Side-chain replacements in a minibinder against a MerR family regulator

The target was a MerR family transcriptional regulator from Frankiaceae, possibly just one domain of it. The site on it combined a hydrophobic patch with charged helical surfaces and two loops.

Target sequence: MSNTQSIPSAPGAGGEVYQIGDVADKVTLSLRTTRFYAEAGILAAVGEDGTGTPLYDDEAVDRLLLIKKMKPLGFALEEMRALIDLRDEATSADAAPERRAELLERLETWIALGEEKLRSLEEQVRIAESFLGVLHDDAHRARRAAD

Starting minibinder, 70 residues in three helices: MSKEKITWEEVKAFYDAFVKSEDDDEEPFRELFAILRRAIESGDTSGFTPEQWERVKRFYRLFLAEEQEQ

Backbone model:
Amino acid sequence: MSNTQSIPSAPGAGGEVYQIGDVADKVTLSLRTTRFYAEAGILAAVGEDGTGTPLYDDEAVDRLLLIKKMKPLGFALEEMRALIDLRDEATSADAAPERRAELLERLETWIALGEEKLRSLEEQVRIAESFLGVLHDDAHRARRAAD
Amino acid sequence: MSKEKITWEEVKAFYDAFVKSEDDDEEPFRELFAILRRAIESGDTSGFTPEQWERVKRFYRLFLAEEQEQ
């Protein structure tokens, strides 16, 4: 049974809200890992239910989906937090033009870092393909010898 | 002697290992819990700022709750 059932938001808030278990289910992460990210300050609650349990919205889901993309690239927790904070600022409608220019420059640095990590993975793929080529050749040779 | 003091840099390395691990890999989580427990049980906060120490306590309480749910 899925924990994706939404809870109505407070008036004026808009959108669906979730408990942390629903967030974990939506992103296919364990409850433990999802709670860790909440405690680490990656997730921001948008309210509480009547028992004081924190509630989250789709932004929390989007943040965790971003984290899942950054993890295989080897980013540390502090880097994940820094990018999330940068994105929050960069999408704010209230940012002055000179602040937006600064935020864009920082985002360009992150793009360059991501491109470097992508290039590294692409090289690893090439090495893995070369290795598999060796194994396939060995198998082909072994089959011919058995004939 | 010199290895008895625990510092934030050591704890941070275990946080980073946990973050990089597979979601269902229990070993990095257990290692993080072990160093948090040692830090708390030692009572020596000299390797931490007050903010870092509060984070150590919060994460230790989080893991302790997970152990009791098993």

At the start, binder Y15, F18, V19 and F59 gathered around target F36. Binder D23 hydrogen-bonded to target S30 and T33, and salt bridges linked the binder to target R32, R35 and E39.

All structures and effects on binding were computational predictions, and none was measured. Each step made replacements in the parent, meaning the best binder so far, and was compared with it.

1. K12L replaced a helix 1 lysine that grazed target E78. It was expected to hurt, and the parent stayed. The variant could not be placed reliably on the target. Losing a positive charge near the glutamate may have mattered in this parent, but so faint a contact explains little.

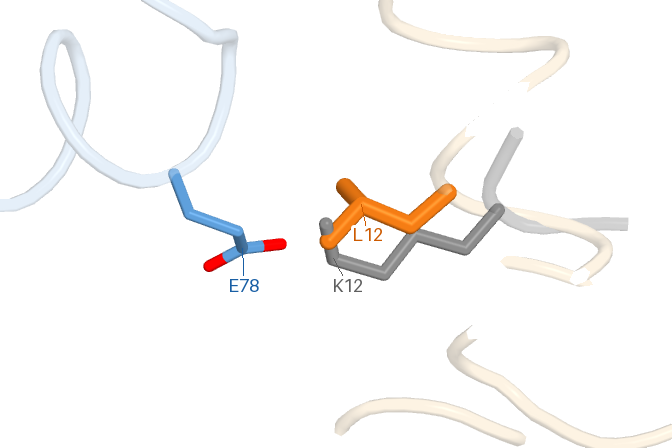
K12L beside target E78, with the old side chain gray, the new one orange and the target blue. Throughout, dashed lines are the polar contacts of just the one model drawn; some don't hold up in repeat predictions, and the text doesn't count them.

2. S21A changed a loop serine whose backbone hydrogen-bonded to target K71. Expected to help, it was carried forward. Alanine kept that bond, and binder D16 gained one to the backbone of target L77, suggesting a subtle shift in how helix 1 sat.

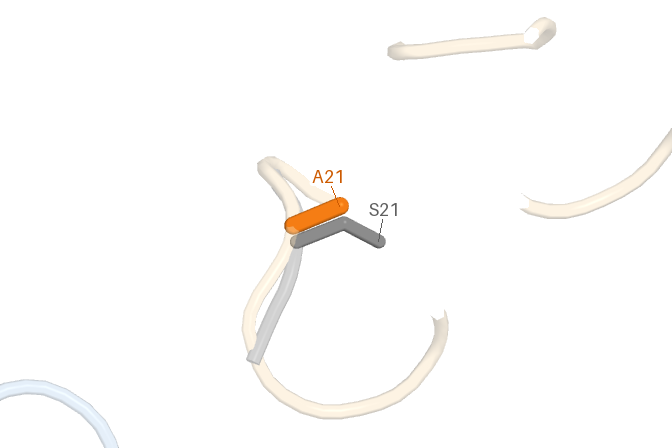
S21A, with no target residue near enough to be drawn.

3. Y15F/V19I/E26M/F63N altered three residues lying against target F36, with V19 also reaching target L77 and M80, and removed the E26 salt bridge to target R32. The set was expected to hurt badly and was dropped. No dependable complex emerged, and no single replacement could be blamed.

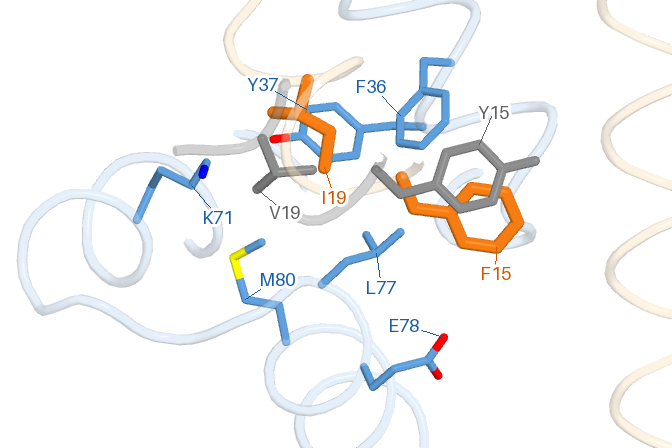
V19I and Y15F among target F36, Y37, L77 and M80.

4. F59E replaced a helix 3 ring resting on target F36, E39 and A40. This was expected to hurt greatly, and the binder's position became uncertain. A carboxylate probably suited neither the hydrophobic patch nor the negative charge of target E39.

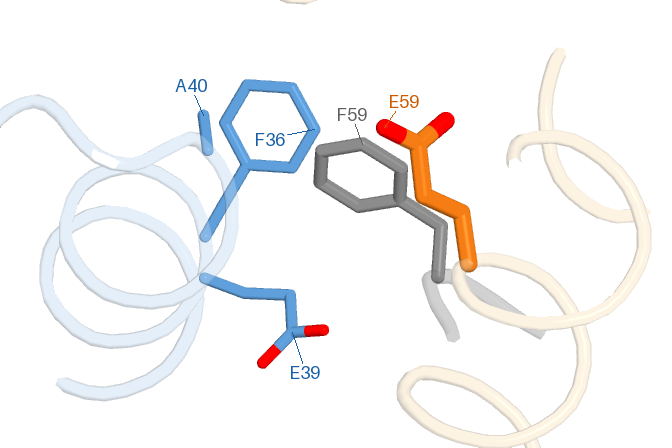
F59E with target F36, E39 and A40.

5. D16N neutralized the aspartate bonded to the backbone of target L77. Little change in binding was expected, so the parent stayed. Asparagine kept the bond, added one to target E78 and lay against target A76. Extra contacts need not bring a net gain.

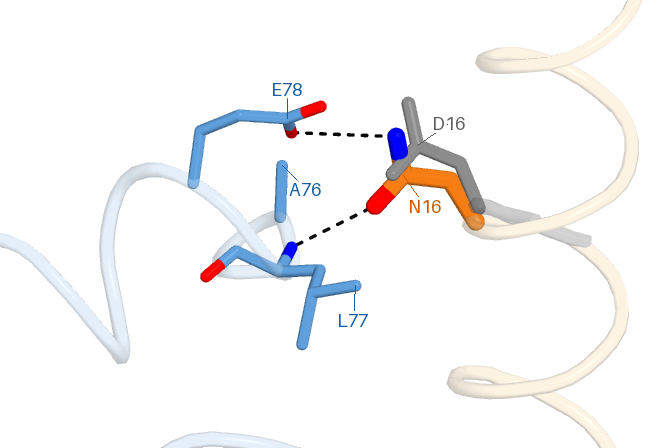
D16N with target A76, L77 and E78.

6. E26F/F63W/E66D/E69D changed the three glutamates paired with target R32 and R35 and enlarged the ring on target F36. Together they were expected to hurt severely. No convincing arrangement was found, perhaps because bulkier rings and shorter acids fitted the arginine-bearing helix poorly.

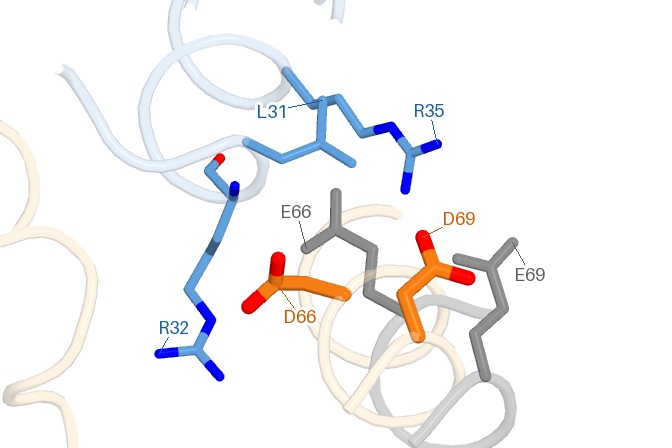
E66D and E69D laid onto the parent's pose, with target L31, R32 and R35.

7. K12I/D16Y/E26Q/R58Y removed four charged side chains that met target E78, L77, R32 and E39, respectively. The combination was expected to hurt greatly and gave no trustworthy placement. Giving up salt bridges to both target R32 and E39 was a plausible cause.

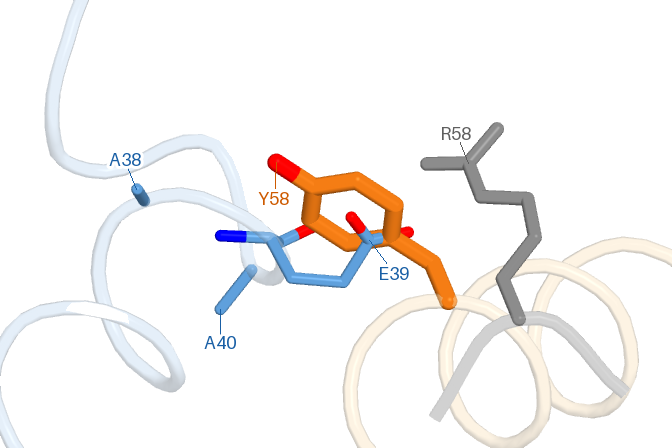
R58Y laid onto the parent's pose, with target A38, E39 and A40.

8. L62Y/F63L changed neighbours in helix 3, the leucine lying on target R35 and E39 and the phenylalanine on target F36. The pair was expected to hurt badly, and the binding mode was unresolved. Side-chain shape may have mattered here, though the two effects could not be separated.

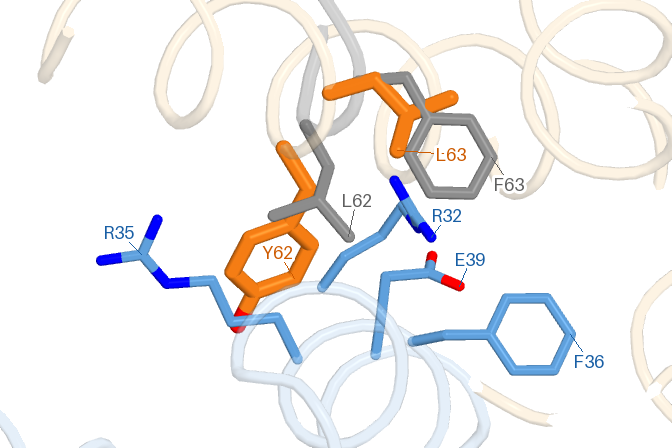
L62Y/F63L with target R32, R35, F36 and E39.

9. F63D replaced only the ring against target F36. That alone was expected to hurt severely, again without a reliable complex. Putting a charge beside the aromatic patch probably cost both packing and hydration.

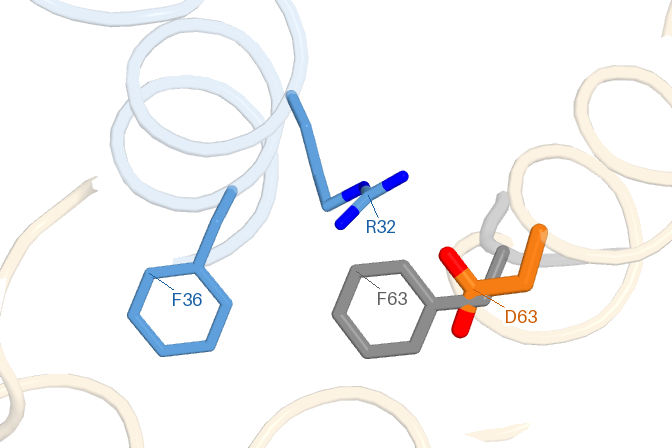
F63D with target R32 and F36.

10. K20N shortened a helix 1 lysine that brushed target K71 and G74. It was expected to hurt and was discarded. Asparagine brushed only target K71, while binder D16 settled against target A76. These small shifts did not explain the result.

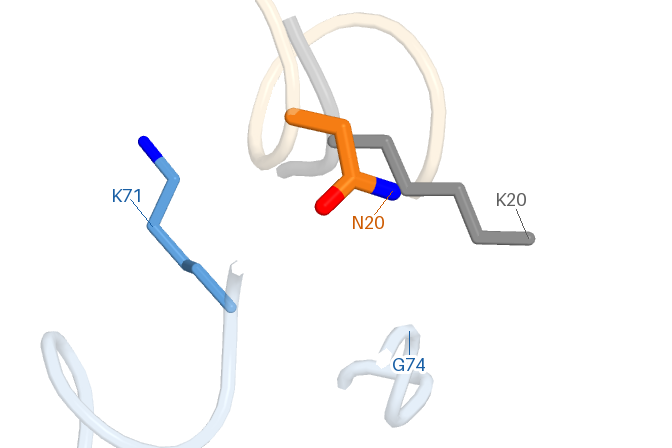
K20N with target K71 and G74.

11. R55E reversed the charge of a helix 3 residue with no lasting target contact. The reversal was expected to help, and the variant became the parent. Glutamate formed a salt bridge with target R81, and binder D16 gained packing on target A76. A likely repulsion had apparently become an attraction.

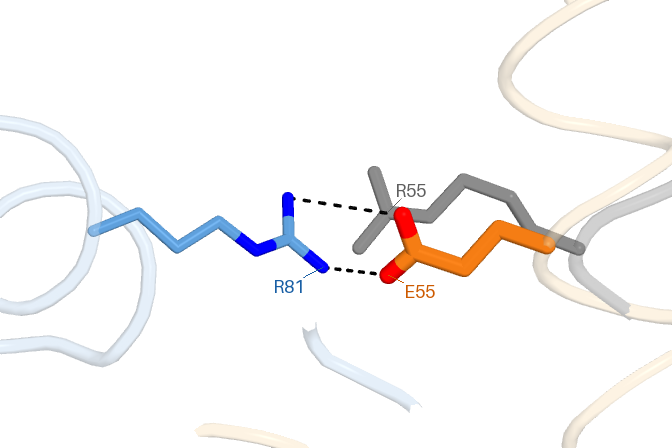
R55E with target R81.

12. Y15R/E26S/F29I/R58N replaced the tyrosine on target F36, two helix 2 residues engaging target R32, and the arginine paired with target E39. This was expected to hurt greatly. Binder R15 still lay on target F36 but brought positive charge near target R81. Positions 26 and 29 lost steady contact, N58 only skimmed target E39, and binder F63 left target F36. Repulsion and lost salt bridges probably both contributed.

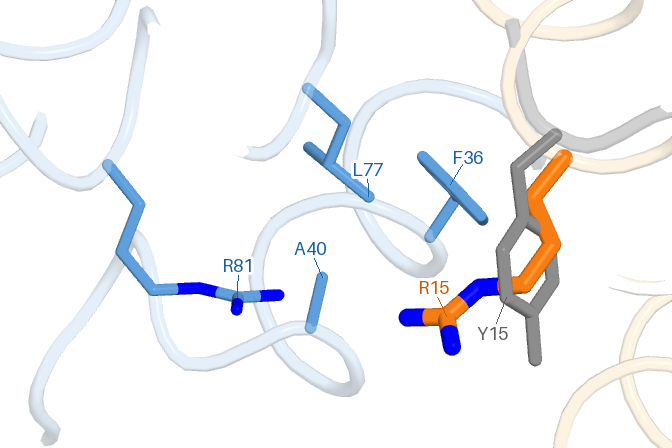
Y15R with target F36, A40, L77 and R81.

13. P28A/F59T replaced a helix 2 proline without steady target contact and the ring on target F36, E39 and A40. The pair was expected to help and was kept. Alanine made no steady contact, threonine touched only target F36, and binder D24 gained packing on target S30 and a salt bridge to target R32. Removing proline may have eased the helix and nearby loop, but neither replacement was tried alone. The ring at 59 was dispensable here, pointing to charge as the trouble in step 4.

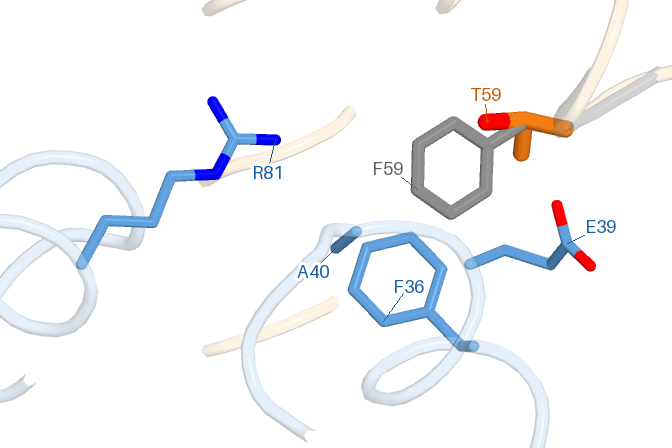
F59T with target F36, E39, A40 and R81.

14. K12L/K20R/E22D/F29L changed the lysine on target E78, two residues in light contact with target K71, and the ring on target R32. The set was expected to hurt badly. Both leucines kept their partners, R20 stayed marginal and D22 lost contact. Binder F18, V19 and D24 lost packing on target R32, L77 and S30, respectively, suggesting a wider loosening.

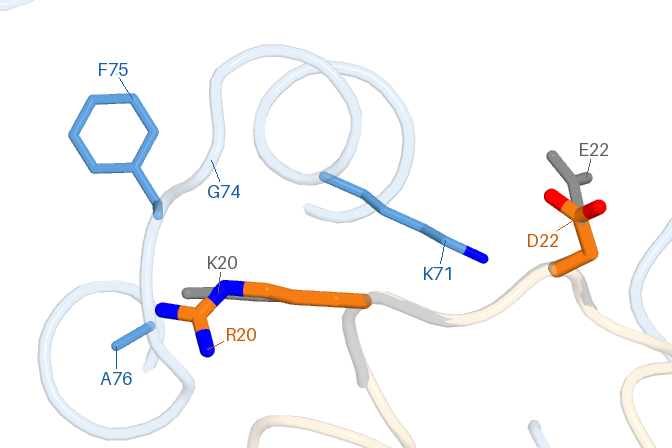
K20R and E22D with target K71, G74, F75 and A76.

15. K12L/Y15M/D16N/K20Q reworked helix 1, where the first three residues met target E78, F36 and L77, and K20 grazed target K71, G74 and F75. This combination was expected to help and became the parent. Binder L12 stayed on target E78, M15 spanned target F36 and L77, N16 repeated its step 5 contacts, and Q20 hydrogen-bonded to the backbone of target F75. Binder V19 and R58 gained hydrogen bonds to target K71 and E39, although V19 left target L77 and binder F63 left target F36. In earlier parents K12L had been unfavourable and D16N neutral, so the gain may have come from M15, Q20 or the combination.

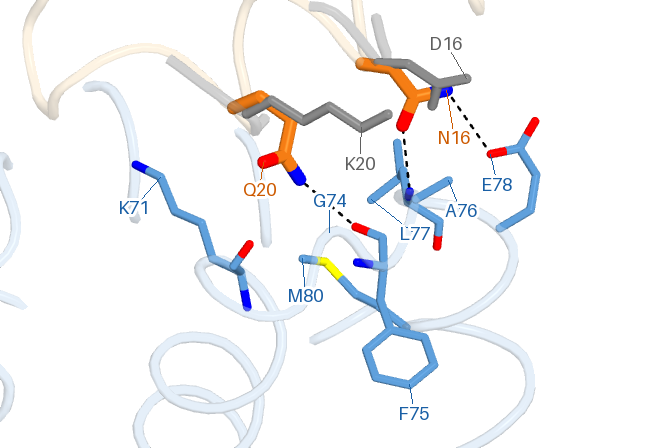
D16N and K20Q with target K71, F75, A76, L77 and E78.

16. E66D shortened the acid that lay on target R32 and paired with target R35. Binding was expected to stay about the same, and glutamate was retained. Aspartate paired with target R32 instead, binder F63 returned to target F36, and binder R58 lost its bond to the backbone of target E39. These trades apparently balanced.

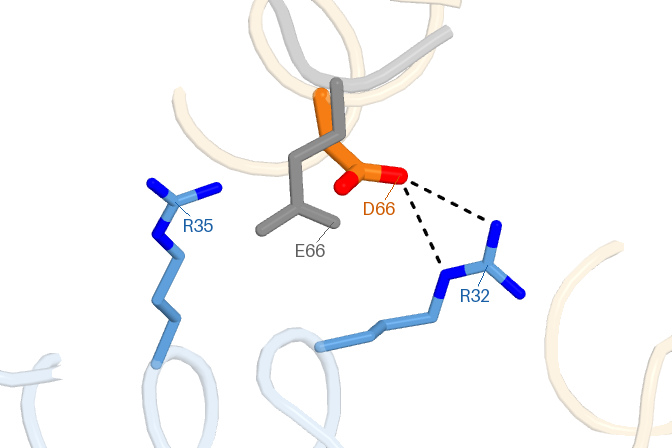
E66D with target R32 and R35.

17. Q68E added charge at a helix 3 position with no steady partner. It was expected to make little difference and was not kept. Glutamate found no partner either, which probably explained the indifference.

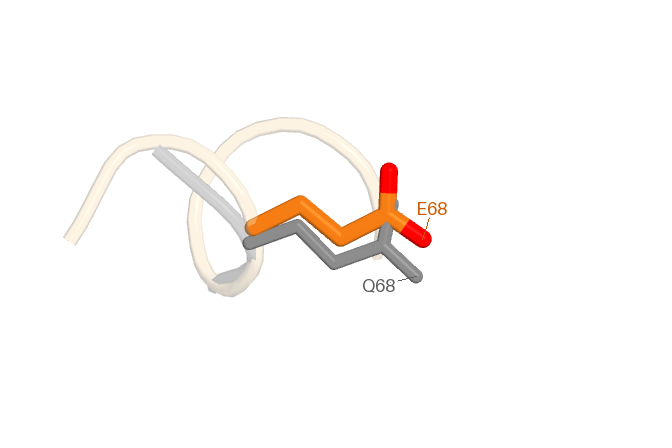
Q68E, with no target residue near enough to be drawn.

18. D24V replaced the loop aspartate that rested on target S30 and paired with target R32. Valine was expected to hurt. It made no lasting contact, binder D23 lost packing on target L29 and its bond to the backbone of target S30, and binder A21 lost its bond to target K71. New contacts from binder V19 and E22 to that lysine, including a salt bridge, seemingly failed to offset the disturbed loop.

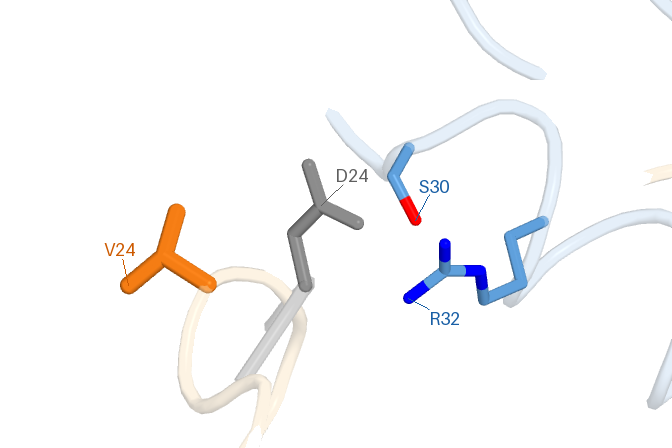
D24V with target S30 and R32.

19. L12E/E22P/D24G/F63E changed the leucine on target E78, a glutamate grazing target K71, the aspartate on target S30 and R32, and a ring by then only brushing target R32 and F36. The set was expected to hurt and was dropped. Binder E12 sat near the like charge of target E78, which lost its bond to binder N16. Proline and glycine made faint contacts and E63 no steady one, though binder V19 regained target L77. Repulsion and the lost salt bridge were likely contributors.

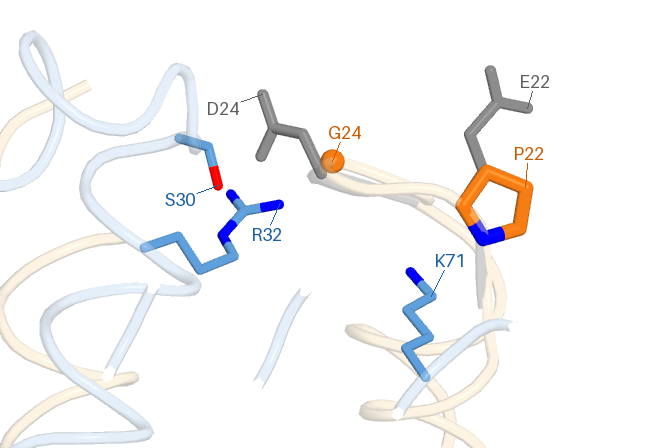
D24G and E22P with target S30, R32 and K71.

The best design came from step 15 and carried K12L/Y15M/D16N/K20Q/S21A/P28A/R55E/F59T. It was predicted to bind far better than the start, with a confidently modelled interface.

Final sequence: MSKEKITWEEVLAFMNAFVQAEDDDEEAFRELFAILRRAIESGDTSGFTPEQWEEVKRTYRLFLAEEQEQ

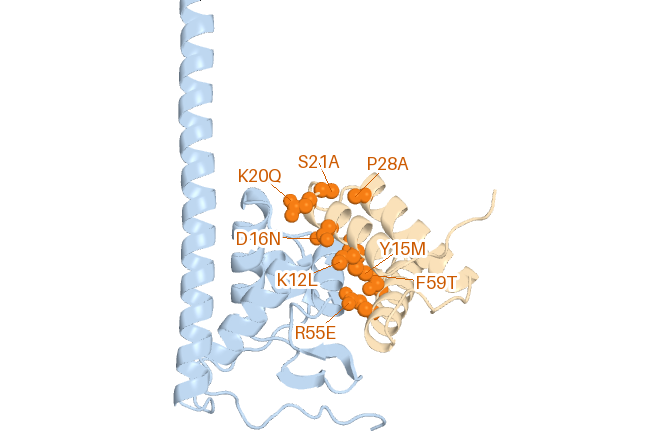
The final complex, with the target pale blue, the binder pale orange and side chains that differ from the start as orange spheres.

The predictions favoured uncharged, mostly hydrophobic packing around target F36, supplied by binder M15, F18, V19, L32 and T59. Beside it, binder F29 lay on target R32, and binder L62 on target R35 and E39. Amides at binder 16 and 20 bonded to exposed backbone at target L77 and F75, while the backbone of binder V19 and the small A21 held target K71.

Around this core, the predictions favoured complementary polar groups: binder D23 for target S30 and T33, acids at 24 and 26 for target R32, either acid at 66 for target R32 or R35, glutamate at 55 for target R81, and arginine at 58 for target E39. They disfavoured acids at binder 59 or 63, asparagine at 20 and loss of the aspartate at 24. On the weaker evidence of combined replacements, they also argued against placing like charges near target E78 or R81 and against removing several salt bridges at once.